Biochemist: The target is a DUF5615 domain-containing protein from Halobacteria, with this sequence: MQILADTNVPDEYVSALRGDGHTVVYSRDITQLGPEASDAAITEYAESEGYAILSTDVSDFSERDATVPILVAPQDMSGGDVRAAVARLAALPFDPAETEPIWLTGL

The starting design is a 91-residue minibinder: SRLSRIEDAILKLANAPLSFEDRKRGAKKINKEIREALKDTKKMLEEAKKEGGEEAEKRVKKLERDIMFLKTLEKLFIRYMRKKYGIELPQ

Structure prediction before any mutation:
């Protein structure tokens, strides 16, 4: 899965997801965006490049009508829980972009 | 885990060479399993709310997130079955 991580995403989450073979890039490291890009700019870039968006706070992207998945991993999760939740979602035959932001959980 | 078993059932249904009627029957069974998971999780949430205190509040927040995920899983599964196989499931 291609994942664009918002600035506040813990390094532990990014490291865990990269370890599972995902392409994970911080929005702050994208030339077109930089460290102060708006949520709208992040969303537009993610849509143009085919990235799912990873955030730690549902309010950041909750009012967007995005065409890419928006994944929410609250900061009280472990990197292992985030990795497992994303792996479960990625294994399903669904298009997760067809719904509102998805709370990751360790069910 | 319960979620893992539901996910495995979805993948098995999606990969199997089934007739329309057999696939519809399997999809209804999976939808029922998701709804039962929702019901059980909502019951756990009500019980956690009665306990009170810091640990119970942490458990309430986790259960609320679990409920949100299960609702999303149901929506995605219903849409997938409709779009790919023309199978309508109750919402």
């Amino acid at each position: 899965m291609q994942i664009l991580a918002d600035t506040n995403v813990p390094d532990e989450y990014v490291s865990a997801l990269r370890g599972d073979g995902h392409t994970v890039v911080y929005s702050r490291d994208i030339t077109q965006l930089g460290p102060e890009a708006s949520d709208a700019a992040i969303t537009e870039y993610a849509e143009s490049e085919g990235y799912a968006i990873l955030s730690t706070d549902v309010s950041d992207f909750s009012e967007r009508d995005a065409t890419v998945p928006i994944l929410v991993a609250p900061q009280d999760m472990s990197g292992g829980d985030v990795r497992a939740a994303v792996a479960r979602l990625a294994a399903l035959p669904f298009d997760p972009a067809e719904t509102e932001p998805i709370w990751l959980t360790g069910l | 885990s319960r979620l893992s078993r539901i996910e495995d059932a979805i993948l098995k249904l999606a990969n199997a060479p089934l007739s329309f009627e057999d696939r519809k029957r399997g999809a209804k069974k999976i939808n029922k399993e998701i709804r039962e998971a929702l019901k059980d999780t909502k019951k756990m949430l009500e019980e956690a709310k009665k306990e009170g205190g810091e640990e119970a509040e942490k458990r309430v927040k986790k259960l609320e997130r679990d409920i949100m995920f299960l609702k999303t899983l149901e929506k995605l599964f219903i849409r997938y079955m409709r779009k790919k196989y023309g199978i309508e499931l109750p919402q």

Where do they meet?

Structural biologist: Mostly along the target's C-terminal stretch. Binder helix 1 lies against target R88, L92, P93, F94 and L107. Helix 3 covers target F94, I102, W103 and T105, and forms salt bridges with the acidic D76, E98 and E100. Every structure and binding effect we discuss is a computational prediction, not a measurement. Each mutant is built on and compared with the baseline, the best design so far.

Biochemist: What does L3H/M68H/L76F do?

Structural biologist: It is predicted to bind worse. In the baseline, binder L3 touches target R88 and L107, M68 rests on target W103, and L76 sits against target F94 and T99. Histidines make two of these contacts more polar, and phenylalanine may crowd the third, but the mutant has no reliable pose to show which matters.

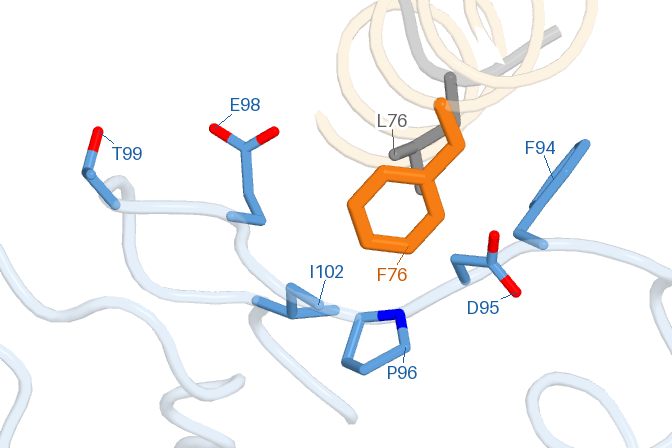
L76F near target F94 and T99, with the old side chain gray, the new one orange and target residues blue. Each close-up shows one of several predicted models, with close polar atoms joined by dashes; some don't hold up in repeat predictions, and the text doesn't count them.

Biochemist: And K62E/L70F/L73A, all in helix 3?

Structural biologist: A predicted loss. Binder K62 only grazes target T105, G106 and L107, and L70 makes no consistent contact, whereas L73 leans on target F94. Alanine might leave a gap beside that ring, though the mutant's placement is uncertain and the charge reversal or added bulk could also contribute.

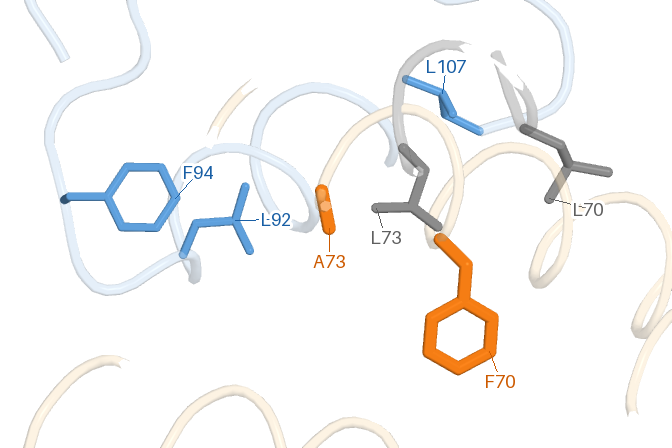
L73A and L70F, with target L92, F94 and L107.

Biochemist: How about L11F/D66K/L73E?

Structural biologist: That is predicted to diminish binding sharply, leaving no dependable pose. Binder D66 hydrogen-bonds to target T105, a role lysine may not fill, and L73E would put a charge beside the nonpolar target F94. L11F enlarges a side chain that merely brushes target A91, L92 and P93. Any of the three could be costly.

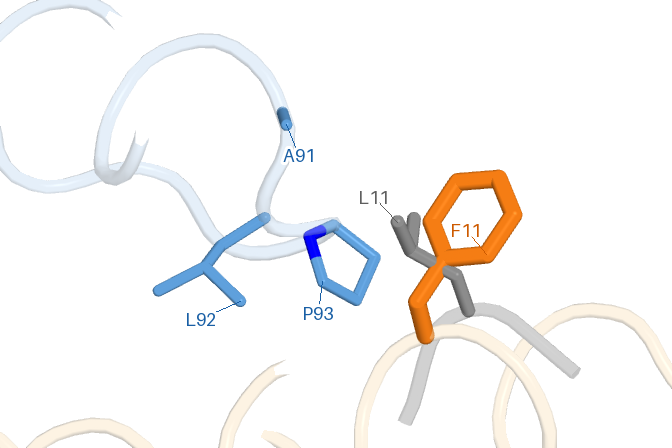
L11F beside target A91, L92 and P93.

Biochemist: What happens with E7L/I10M in helix 1?

Structural biologist: Predicted binding falls. Binder E7 forms a salt bridge with target R88, which leucine cannot do. I10 nestles against target P93 and F94, where flexible methionine may fit less snugly than branched isoleucine. Both explanations are inferences, since the mutant cannot be placed confidently.

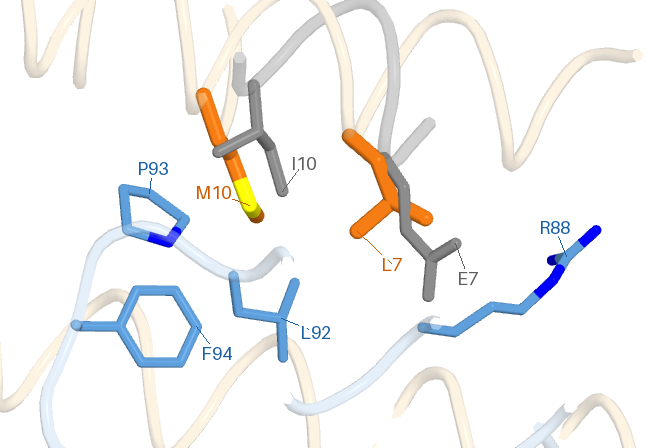
I10M and E7L, with target R88, L92, P93 and F94.

Biochemist: And K62A/Y80S?

Structural biologist: This mutant is predicted to bind worse, and its pose is unresolved. Binder Y80 lays its ring against target P93 and F94, a surface serine is too small to cover. That seems a likelier cause than trimming the peripheral K62, but the two are not separated.

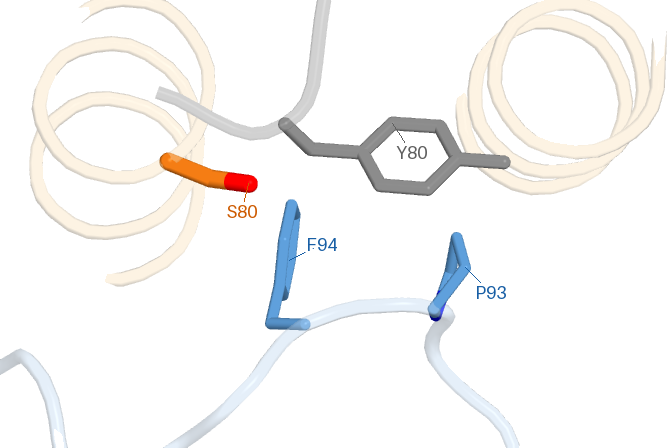
Y80S next to target P93 and F94.

Biochemist: What about T72N/R79Q/Y80I?

Structural biologist: A large predicted loss, so the starting design remains the baseline. There, binder T72 touches target I102, and R79 hydrogen-bonds to the backbone of target E98. Glutamine shortens that reach and removes a charge near an acidic patch, while Y80I takes away the aromatic ring. Without a trustworthy pose, I cannot apportion the loss.

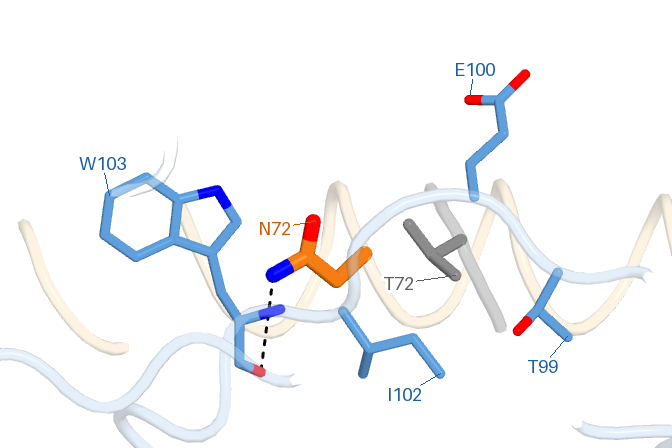
T72N among target T99, E100, I102 and W103.

Biochemist: How does S4L/R65F/T72N fare?

Structural biologist: It is predicted to boost binding greatly, and becomes the baseline. Binder S4 has no stable contact, but L4 reaches target L107. F65 gives up arginine's salt bridge to target D76, keeps P74 and W103, and adds V58, V72 and A73, a hydrophobic pocket suited to a ring. N72 still touches target I102, and now hydrogen-bonds to the backbone of P101 and W103; its amide can both donate and accept.

Elsewhere, binder F69 picks up target W103, while E7 and D66 lose their packing against target R88 and L107, respectively. No single mutation can take the credit, but T72N evidently need not be harmful.

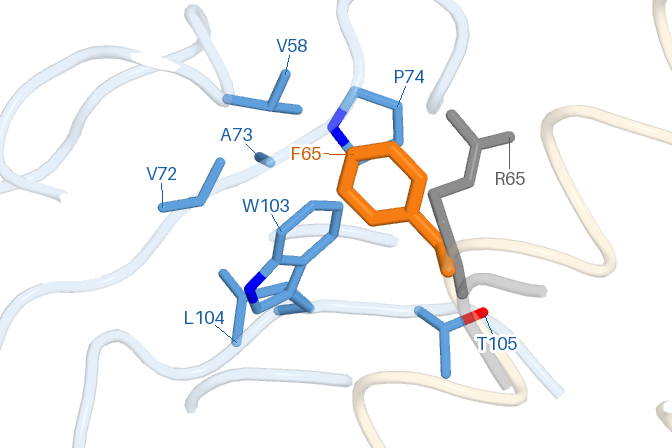
R65F with target V58, V72, A73, P74 and W103.

Biochemist: From there, what does F65R/D66N/N72Q do?

Structural biologist: It gives a predicted loss. Binder R65 regains the salt bridge to target D76 and touches P74 and M77, but leaves the rest of the pocket. N66 keeps the bond to target T105. The longer Q72 bonds to target T99 and E100 instead of the P101 and W103 backbone. Binder K62 gains a backbone bond to target L107, and F69 loses target W103. The new polar contacts apparently do not repay what is surrendered.

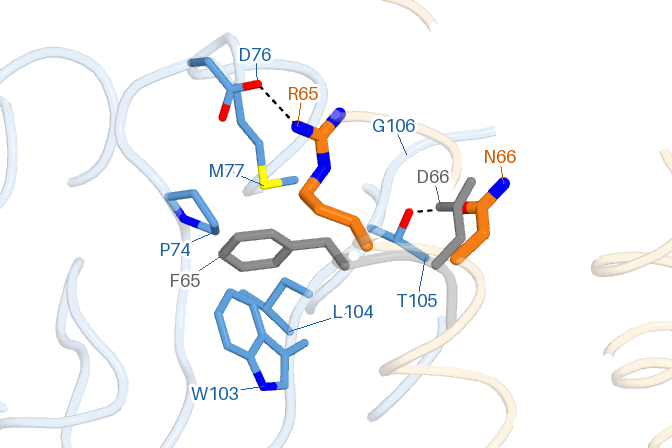
F65R and D66N, with target P74, D76, M77 and T105.

Biochemist: And F65Q/D66S/L76Y?

Structural biologist: It is predicted to bind far worse, with no convincing pose. Glutamine would bring a polar group to the pocket that binder F65 fills, serine may fall short of target T105, and tyrosine may be too bulky where L76 meets target F94 and T99.

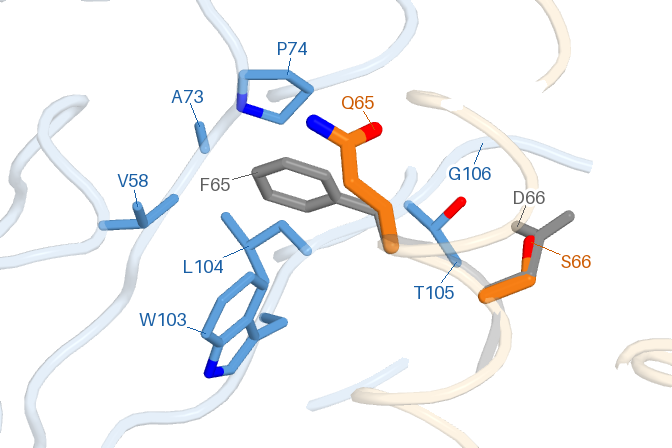
F65Q and D66S laid onto the earlier design's pose, near target V58, P74, W103 and T105.

Biochemist: What about L3A/F65L?

Structural biologist: A steep predicted loss. Both side chains stay nonpolar but shrink, plausibly weakening binder position 3's contact with target L107 and underfilling the pocket beside target W103. Hydrophobicity alone may not suffice at 65, although the paired mutations and uncertain pose leave that open.

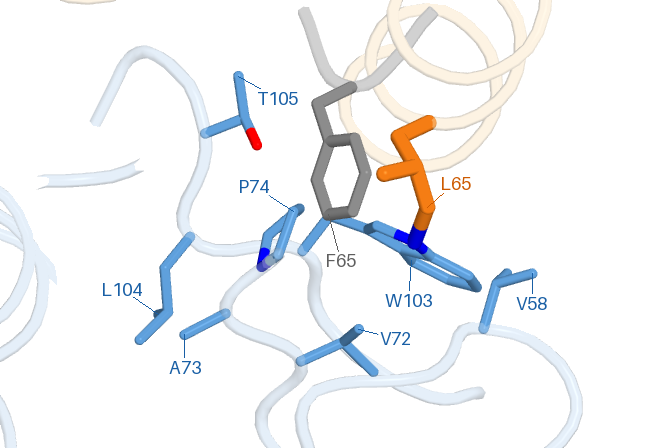
F65L with target V58, V72, A73, P74 and W103.

Biochemist: And D66E/F69L?

Structural biologist: The pair is predicted to diminish binding greatly. Binder F69 spans target I102, W103 and T105, and leucine offers less surface. Glutamate keeps the charge of D66, but its extra length may spoil the hydrogen bond to target T105. No reliable pose confirms either idea.

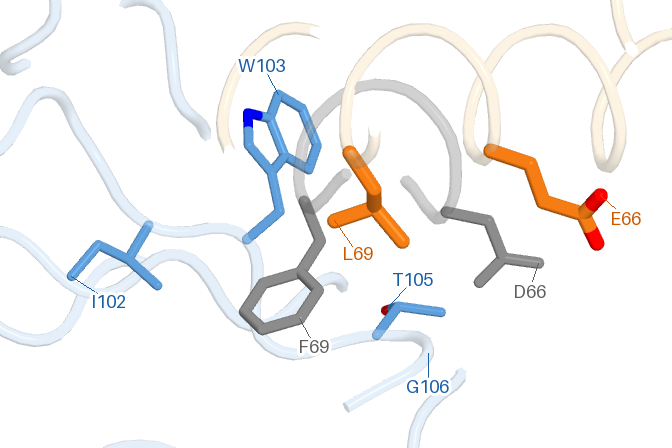
F69L and D66E beside target I102, W103 and T105.

Biochemist: What comes of L3I/I87V?

Structural biologist: A predicted gain, and both mutations enter the baseline. Binder L3 rests on target L107, whereas I3 only skims target T105. Binder position 87, in a loop, has no consistent contact either way. Binder E7 recovers its packing against target R88, but the contacts do not clearly explain the gain.

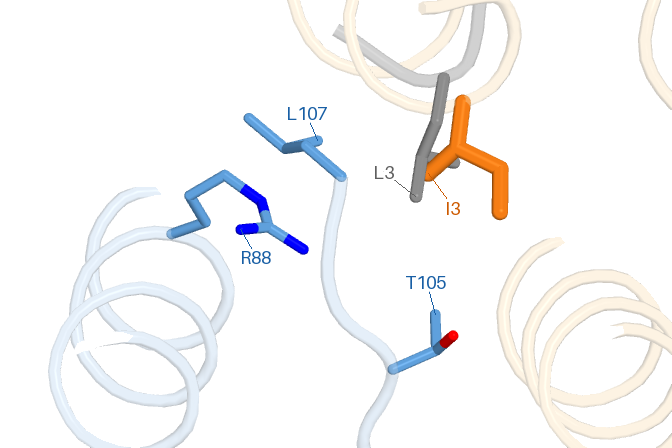
L3I with target R88, T105 and L107.

Biochemist: How about S1D/M68R/K83D?

Structural biologist: Predicted binding drops sharply, and the pose becomes uncertain. Binder K83 pairs with target E98, so aspartate could turn attraction into repulsion. The other mutations introduce charges where binder S1 touches target L107 and M68 covers target W103, which may add to the cost.

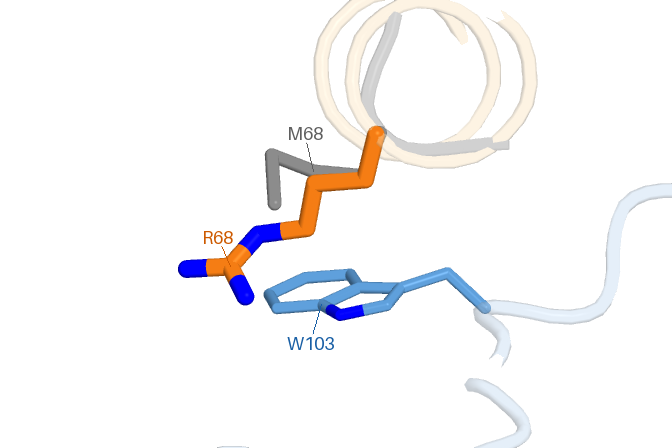
M68R laid onto the earlier design's pose, beside target W103.

Biochemist: And M68R/R79A/Y80A?

Structural biologist: Another large predicted loss, with no settled placement. The alanines remove the binder side chains that bond to the target E98 backbone and cover P93 and F94. Arginine again replaces methionine against target W103, but with other mutations alongside, its own effect is unknown.

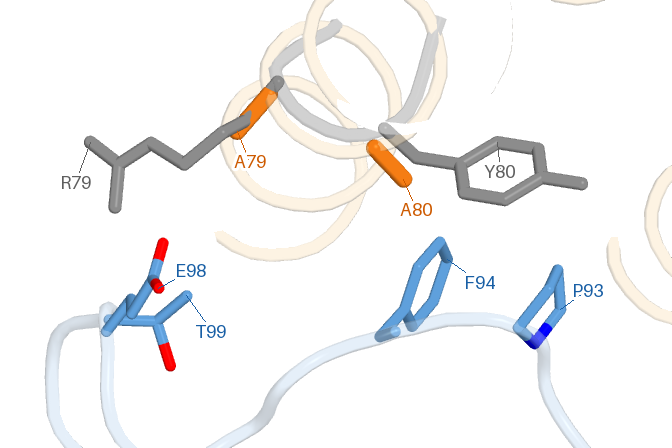
Y80A and R79A, with target P93, F94 and E98.

Biochemist: What does K61R/F69Y do?

Structural biologist: It is predicted to bind better and is carried forward. Binder K61 makes no lasting contact, but R61 forms a salt bridge with target D76, engaging the partner of the original R65 while F65 keeps the pocket. In the baseline, F69 now contacts just target I102 and T105; Y69 keeps both and reaches W103 too. Either mutation, or both, could supply the gain.

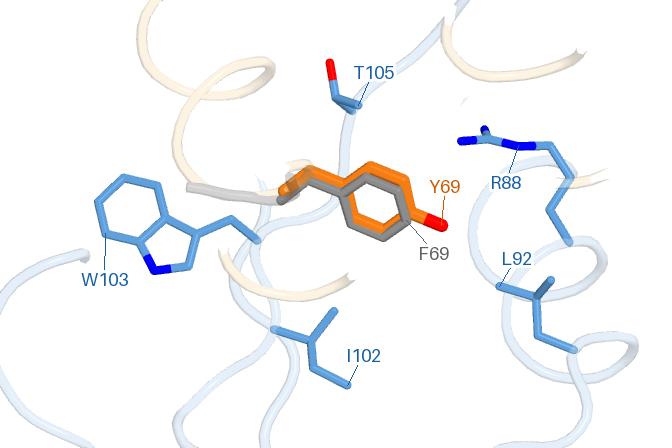
F69Y with target I102, W103 and T105.

Biochemist: And L11I/N72T/Y85H?

Structural biologist: A predicted loss, so the baseline stands. Binder T72 only grazes the target, losing asparagine's bonds to the backbone of target P101 and W103. That is the likeliest cause, since I11 keeps target L92 and adds A91, binder L73 gains contact with target F94, and position 85 has no regular contact before or after.

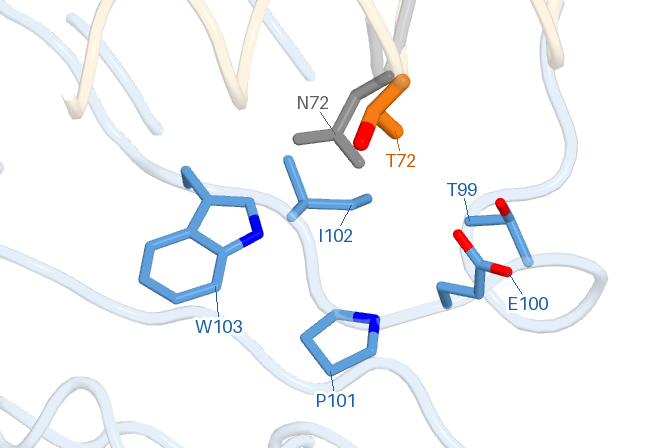
N72T beside target T99, P101, I102 and W103.

Biochemist: Which design comes out best overall?

Structural biologist: The one carrying L3I/S4L/K61R/R65F/F69Y/T72N/I87V. It has a confidently modelled interface and is predicted to bind far better than the start.

Its sequence is: SRILRIEDAILKLANAPLSFEDRKRGAKKINKEIREALKDTKKMLEEAKKEGGEEAEKRVRKLEFDIMYLKNLEKLFIRYMRKKYGVELPQ

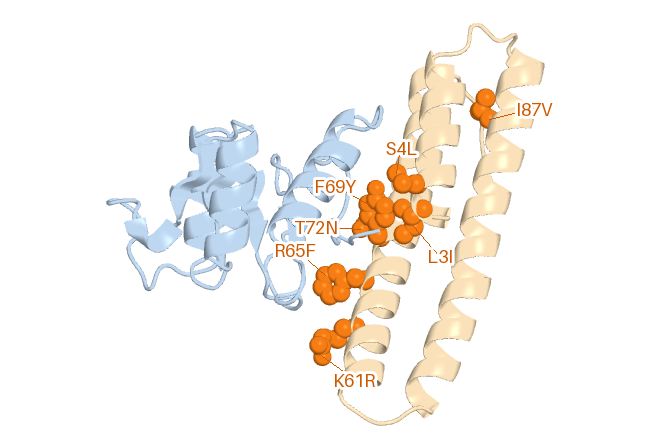
The final complex, with the target pale blue, the binder pale orange and side chains that differ from the start as orange spheres.

Biochemist: So what does this target want from a binder?

Structural biologist: The predictions favor a helix 3 with phenylalanine at 65 for the pocket formed by target V58, V72, A73, P74 and W103, methionine at 68 and an aromatic ring at 69 against target W103, and leucine at 76 and tyrosine at 80 around target F94. Its favored polar partners are N72 for the target's P101 and W103 backbone, D66 for target T105, and R79 for the target's E98 backbone, with basic residues at 61, 75 and 83 facing target D76, E100 and E98. On helix 1, they favor nonpolar residues at 3, 4 and 10, with E7 opposite target R88.

Because the mutations come in groups, the warnings are tentative. The predictions disfavor shrinking the binder's interface rings, placing charges against the target's nonpolar patches, changing the reach of hydrogen-bonding side chains, and pointing acids at the target's acidic edge.